The target was a predicted transcriptional regulator from Micrococcales, possibly a single domain of it.

Target sequence: MSGTRSRGRGELEGEVLTILRARGVPVGAADIQEAFTEPTPAYTTILTALDRLIEKGEVLRHAESPRKVRFAARLSAAENASDSMHRALEKTDDRQAALLQFAGDLDPDDVEMLRAALTKKRRSS

Starting binder sequence: SELSEAEKRVEDRVIFWFILLYEYFEEFDPDVDAFDDEMDKAFDEFLKDLVKEEPEVSEDFVKRMKELFKEFKKFIKEKKKKKQ

Computed backbone of the complex, before any changes:
Amino acid sequence: MSGTRSRGRGELEGEVLTILRARGVPVGAADIQEAFTEPTPAYTTILTALDRLIEKGEVLRHAESPRKVRFAARLSAAENASDSMHRALEKTDDRQAALLQFAGDLDPDDVEMLRAALTKKRRSS
Amino acid sequence: SELSEAEKRVEDRVIFWFILLYEYFEEFDPDVDAFDDEMDKAFDEFLKDLVKEEPEVSEDFVKRMKELFKEFKKFIKEKKKKKQ
């Protein structure tokens, strides 16, 4: 029952890609989790898999809703996660602010509070 | 001192992981205290994997990422109290 079959890293990533390709539209991380057959991975496991797939360039992220990041499998050369990320990072001196913008339309007060909390520890050393 | 390129890459992935976790809490409003230990384990494993991929990051940097996670959890808890 609890983890009768543990997924390897590559197997999990492959299942995430299969789910994304079957959907045909960008979907959220919770939607990906919900589409798994049992055993259903923990949400944090899905986040880690998405991180690795984005790093490999196999998944693109989109800010298509006010408060949600959506994900799609890379389908063609015309879809280029590099273009979106390069434009965001090239245009801002604050990498953390640029990454927070990938989360979509977070409330500006929440973005600023989260950014401030995340950056203050770097100056203490 | 300024972060190395490896440290910047790790930090960016950590912050993205936090953003996605934040979206989960905003959408489903789970009890943060009930999942505290599981979040700690998950982040510890994630950070260890990132450090394995970027072995040049300093021990001080790794400690700072763990502290950053603690501050992130405080932010979520504080935000949840204000939503009442």

All structures and binding effects described here were computed, and none was measured.

The first variant, Phe16→Asn in binder helix 1, scored far above the starting design. Phe16 had rested against the target's Arg61, and the smaller, polar Asn kept that contact. Elsewhere, binder Tyr22 moved from target Leu106 to Arg67, binder Glu23 gained a salt bridge to Arg70, and binder Asp12 lost its bridge to Arg95. Removing the ring may have let the helix settle more favorably. This variant became the parent sequence.

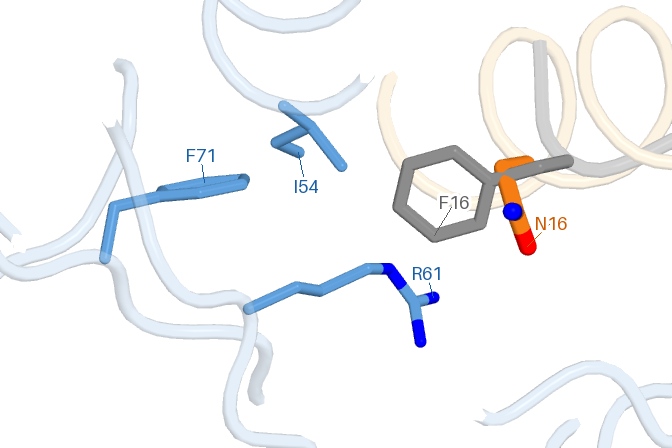
Phe16→Asn near target Ile54, Arg61 and Phe71, with the old side chain in gray, the new one in orange and the target's residues in blue. Dashes in these pictures mark polar contacts in a single prediction; the discussion ignores those that don't recur across predictions.

With Leu20→Asp, also in helix 1, the modelled interaction became much weaker. Leu20 had lain against target Leu47, Val69 and Phe71 and made a backbone hydrogen bond to Tyr43. The binder now adopted a different pose, in which Asp20 only grazed target Met85. Burying a carboxylate among nonpolar side chains is costly, which probably disfavored the original arrangement.

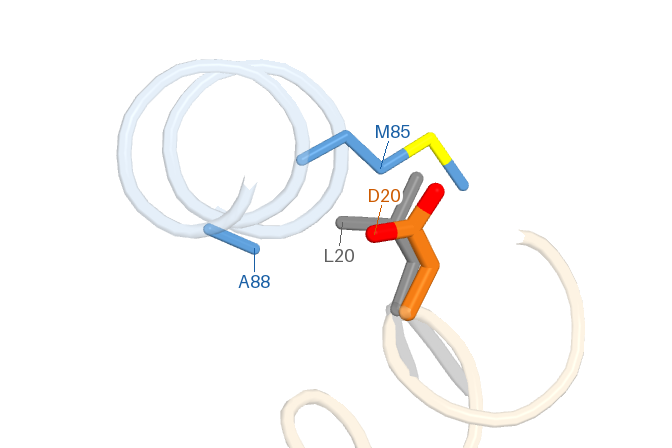
Leu20→Asp with target Met85 and Ala88, the old binder laid onto the new pose.

Ala34→Glu, in binder helix 2, ranked higher than the parent sequence. Neither residue had a lasting contact with the target, but the pose shifted and binder Leu21 came to rest against target Tyr43. Any benefit was presumably indirect. The mutation joined Asn16 in the parent sequence.

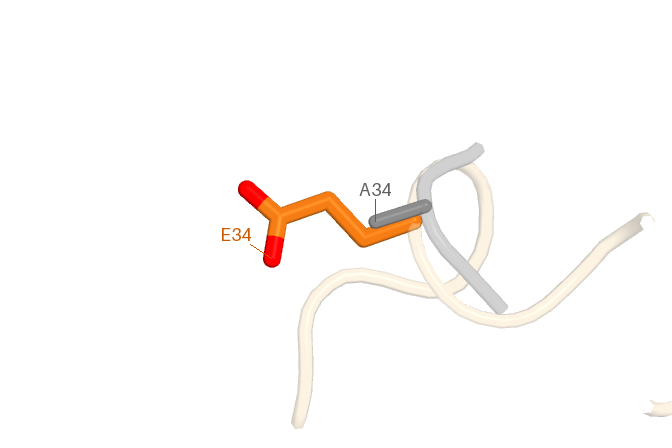
Ala34→Glu, with no target residue close enough to be drawn.

The Phe46→Tyr variant, in helix 2, was predicted to bind far worse. Phe46 had sat against target Thr48 and Asp51, and Tyr kept both contacts while adding a hydrogen bond to Asp51. The contacts alone did not explain the loss, though the hydroxyl may have cost more to bury than its new bond repaid.

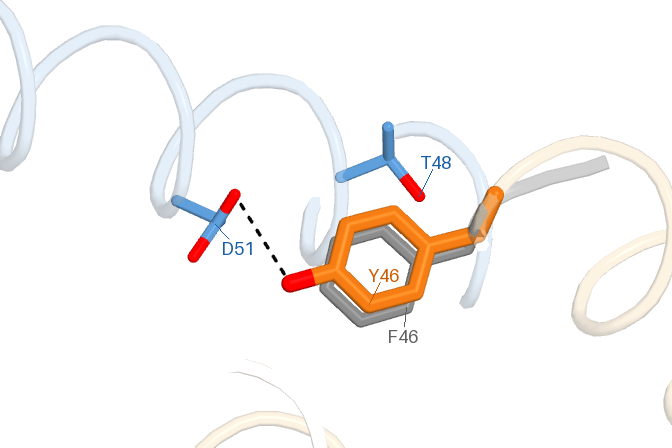
Phe46→Tyr beside target Thr48 and Asp51.

Asp33→Gly left the ranking essentially unchanged. This helix 2 position made no consistent contact with the target as either Asp or Gly, so there was little at the interface to gain or lose. The parent sequence kept Asp33.

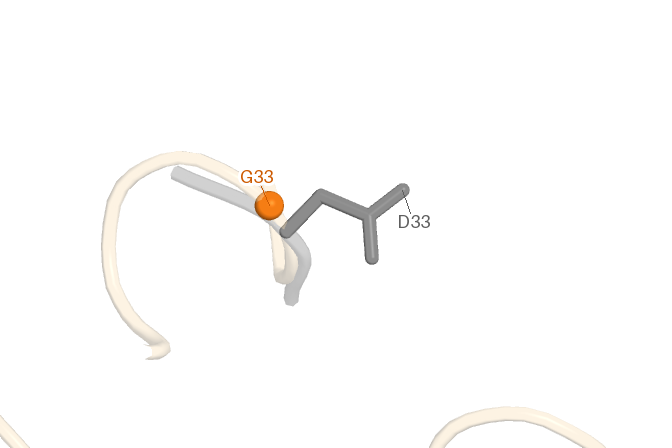
Asp33→Gly, with no target residue near enough to show.

Phe46→Asn made the binder much less likely to bind, by the model. Where the Phe ring had covered target Thr48 and Asp51, the short amide offered far less surface, and the binder could not be placed reliably. Together with the Tyr result, this suggested that the site favors a large, wholly nonpolar side chain.

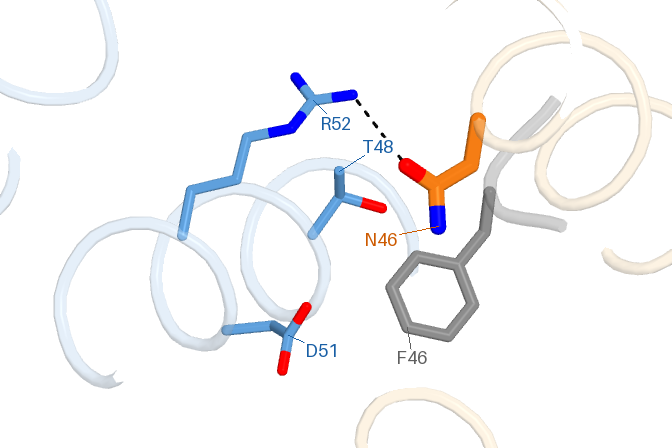
Phe46→Asn near target Thr48, Asp51 and Arg52.

Trp17→Ile, in helix 1, scored far below the parent sequence. Trp17 had leaned on target Thr44 and Leu47 and hydrogen-bonded to Thr48, whereas the variant yielded no dependable model of the complex. Ile is also hydrophobic, but it lacks both the broad face of the indole and its hydrogen-bond donor, and either could have mattered.

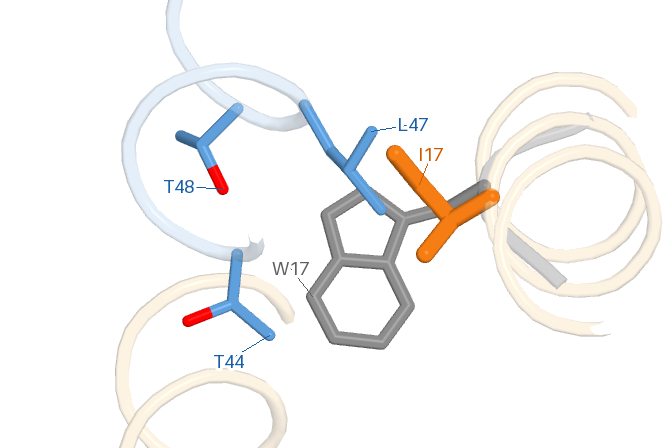
Trp17→Ile with target Thr44, Leu47 and Thr48, the variant laid onto the earlier design's pose.

Ala42→Glu, in binder helix 2, ranked lower. The Ala methyl group had touched target Thr44, and Glu preserved that contact while forming hydrogen bonds to Thr45 and Thr48. Those bonds brought no net benefit, perhaps because a longer side chain fitted poorly where the two helices met.

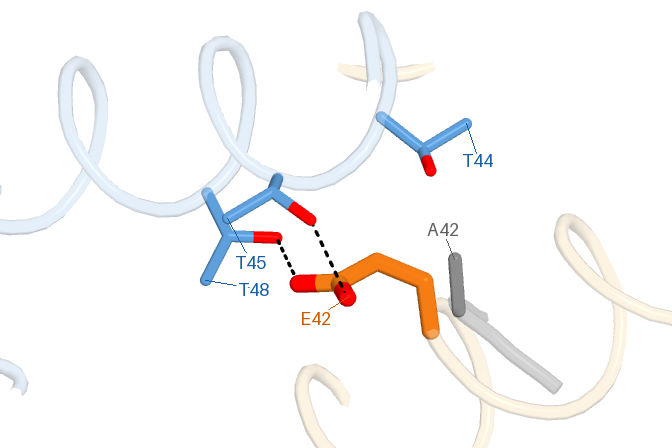
Binder Ala42→Glu beside target Thr44, Thr45 and Thr48.

Leu20→Glu greatly weakened the modelled interaction. Glu retained Leu's backbone hydrogen bond to target Tyr43 and its contacts with Leu47, Val69 and Phe71, and it added a salt bridge to Arg61. As the pose shifted, binder Asn16 pressed against Arg61 and binder Glu23 met Arg67, while binder Leu21 left Leu47. As with Asp, the likely problem was a charge in a largely nonpolar site, even with a partner within reach.

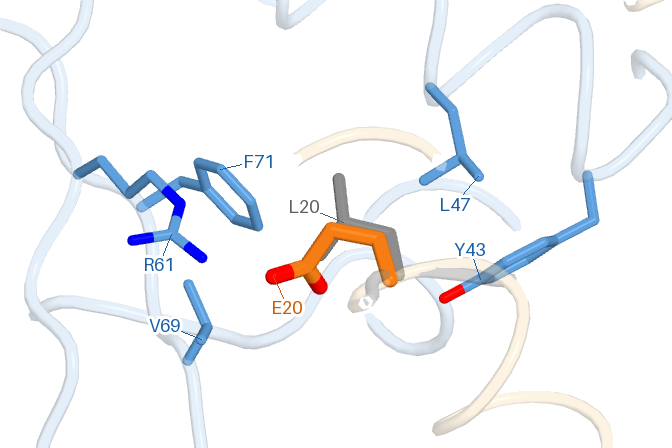
Leu20→Glu among target Tyr43, Leu47, Arg61, Val69 and Phe71, the old binder laid onto the new pose.

For Glu23→Trp, in helix 1, the model predicted much worse binding. Glu23 had lain along target Lys68, hydrogen-bonded to the Val69 backbone and formed a salt bridge with Arg70. In a shifted pose, Trp instead contacted Pro66, Arg67 and Phe102 and bonded to the Pro66 backbone. Binder Tyr22 traded target Arg67 for Leu106, and binder Asp12 and Leu68 picked up Arg95 and Ala117, respectively. These additions apparently could not replace an acid suited to this basic target strand.

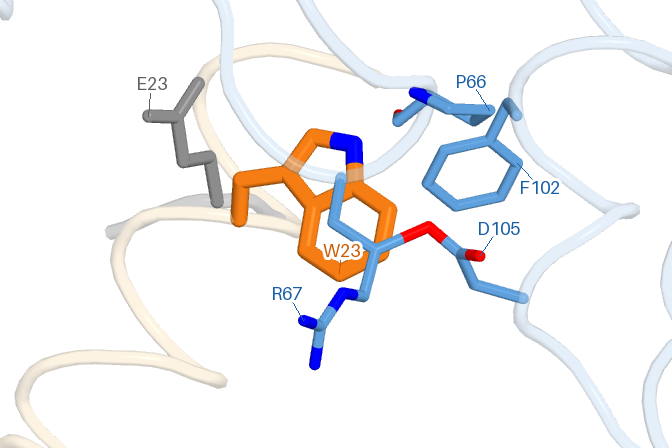
Glu23→Trp near target Pro66, Arg67, Phe102 and Asp105, the old binder laid onto the new pose.

Arg13→Glu, a charge reversal in helix 1, ranked far lower than the parent sequence. Arg13 had formed salt bridges with target Asp51 and Glu55. The variant had no well-defined placement on the target, plausibly because Glu turned attraction to this acidic patch into repulsion.

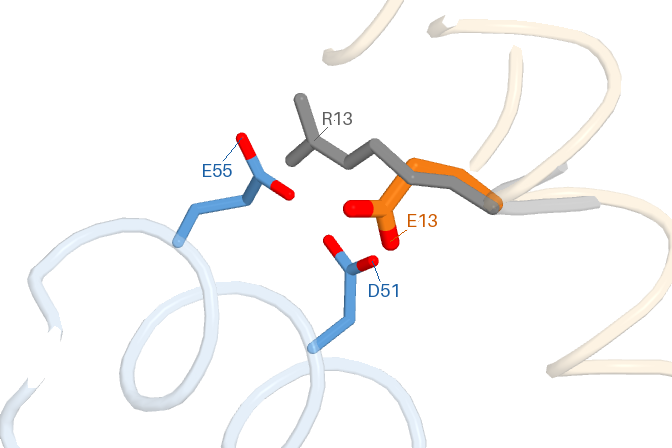
Arg13→Glu with target Asp51 and Glu55, the variant laid onto the earlier design's pose.

The Glu23→Ala variant was also far less likely to bind, by the model, and its position on the target was uncertain. A methyl group could not reproduce Glu's contact with target Lys68, its hydrogen bond to the Val69 backbone or its bridge to Arg70. Since both a small and a large uncharged residue fared poorly, the carboxylate was probably what counted.

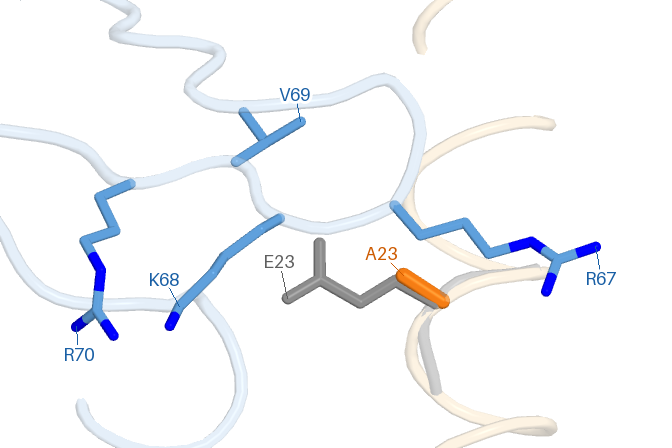
Glu23→Ala near target Arg67, Lys68, Val69 and Arg70.

Binder Ala42→Met scored far below the parent sequence. Ala had fitted against target Thr44, but with Met the model found no convincing way to dock the binder. Met is uncharged, so this result and the one for Glu pointed to limited room as a shared cause.

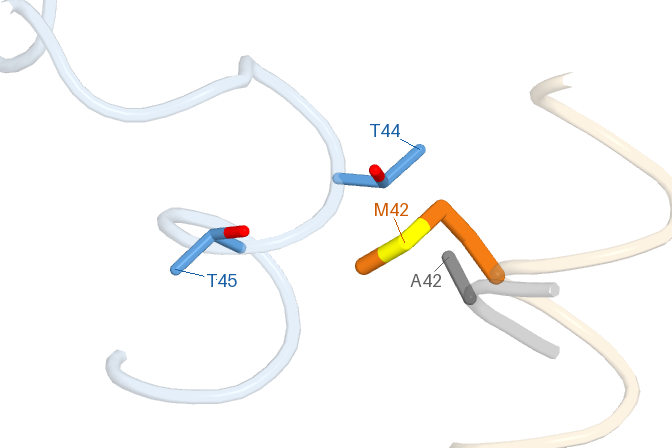
Binder Ala42→Met beside target Thr44 and Thr45.

With Leu50→Phe, in helix 2, predicted binding became much worse. Both side chains only brushed target Asp51. The pose shifted, bringing binder Tyr22 against target Phe102 and binder Phe75 against Leu106. These contacts did not account for the drop, though the larger ring may have disturbed the packing of the binder's own helices.

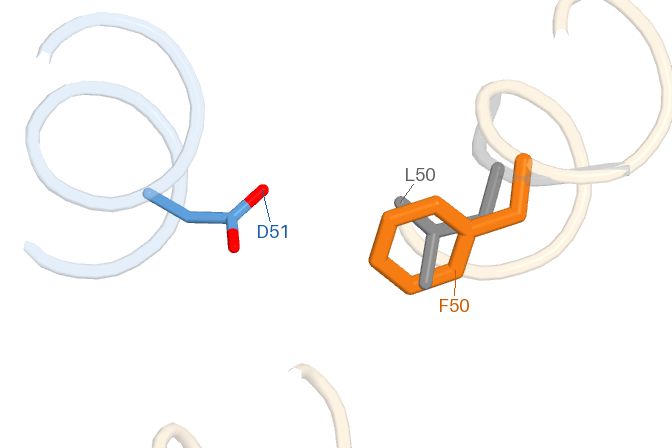
Leu50→Phe near target Asp51, the old binder laid onto the new pose.

Leu20→Ala strengthened the modelled interaction. Ala kept the backbone hydrogen bond to target Tyr43 and the contact with Leu47, but gave up Val69 and Phe71. In the shifted pose, binder Glu11 formed a salt bridge with target Arg95, binder Asp12 also touched Arg95, and binder Asn16 lay against Arg61, while binder Leu21 lost Leu47. Unlike Asp and Glu, Ala brought no charge into the site, and its small size may have let helix 1 seat better. It joined Asn16 and Glu34 in the parent sequence.

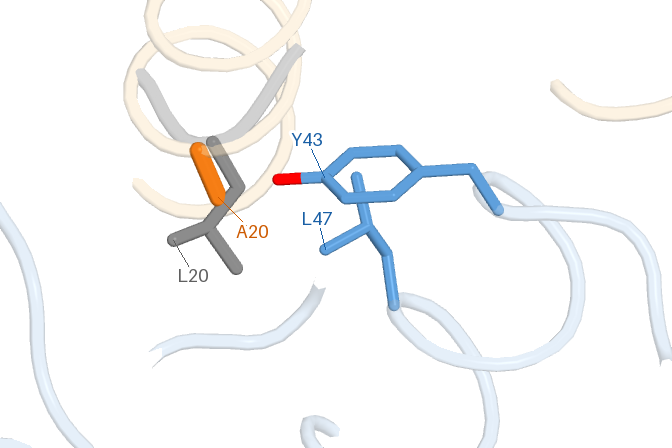
Leu20→Ala beside target Tyr43 and Leu47, the old binder laid onto the new pose.

Binder Ala42→Trp ranked far below this new parent sequence. Trp kept the contact with target Thr44, added a hydrogen bond to it and reached the target's own Ala42, while binder Glu23 gained a contact with Arg67. As with Glu and Met, enlarging this residue was unfavorable, which again suggested a tight space between the helices.

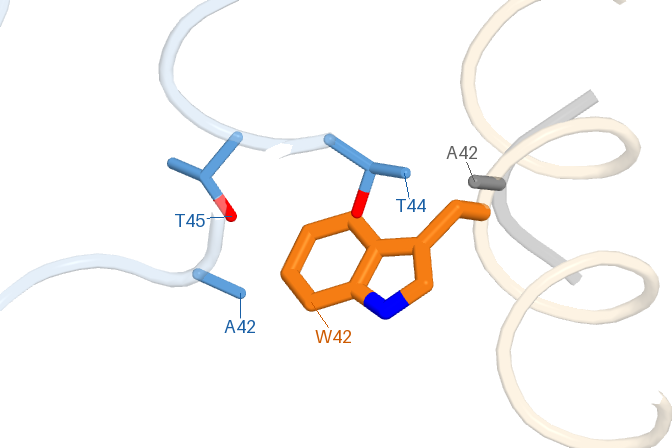
Binder Ala42→Trp near target Ala42, Thr44 and Thr45.

The best design overall carried Phe16→Asn, Leu20→Ala and Ala34→Glu. It scored far above the starting design, and its interface was predicted with confidence.

Final binder sequence: SELSEAEKRVEDRVINWFIALYEYFEEFDPDVDEFDDEMDKAFDEFLKDLVKEEPEVSEDFVKRMKELFKEFKKFIKEKKKKKQ

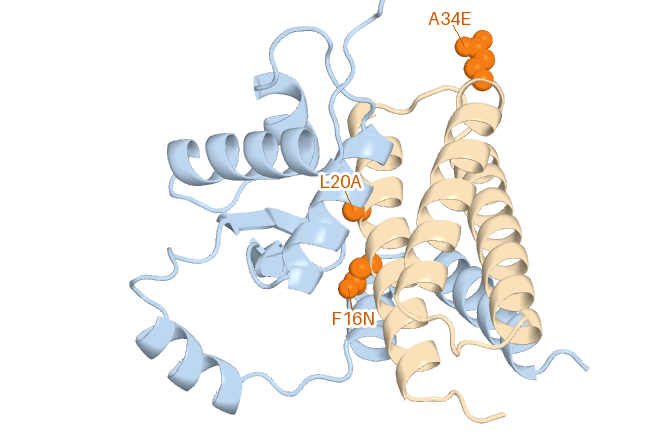
The whole final complex, with the target in pale blue, the binder in pale orange and the side chains that differ from the start as orange spheres.

For this target, the predictions favored a binder whose helix 1 combined an aromatic anchor with complementary charges. Trp17 supplied a broad ring and a hydrogen-bond donor for target Thr44, Leu47 and Thr48. Position 13 called for a positive side chain facing target Asp51 and Glu55, and position 23 for an acid reaching the Val69 backbone and Arg70. Between them, smaller residues were preferred: Asn at 16, near target Arg61, and uncharged Ala at 20, against Leu47. In helix 2, the model favored Ala at 42, against target Thr44, and a nonpolar Phe ring at 46, over Thr48 and Asp51. Glu34 helped without a direct contact. Binder Tyr22, Leu68 and Phe75 also covered target residues including Phe102, Met113 and Leu118, but were never varied.

The predictions argued against acids at binder positions 13 and 20, losing the acid at 23 or the indole at 17, enlarging 42 or 50, and adding polarity at 46. Extra hydrogen bonds or salt bridges did not by themselves improve predicted binding, since variants that gained them at positions 20, 42 and 46 all ranked lower.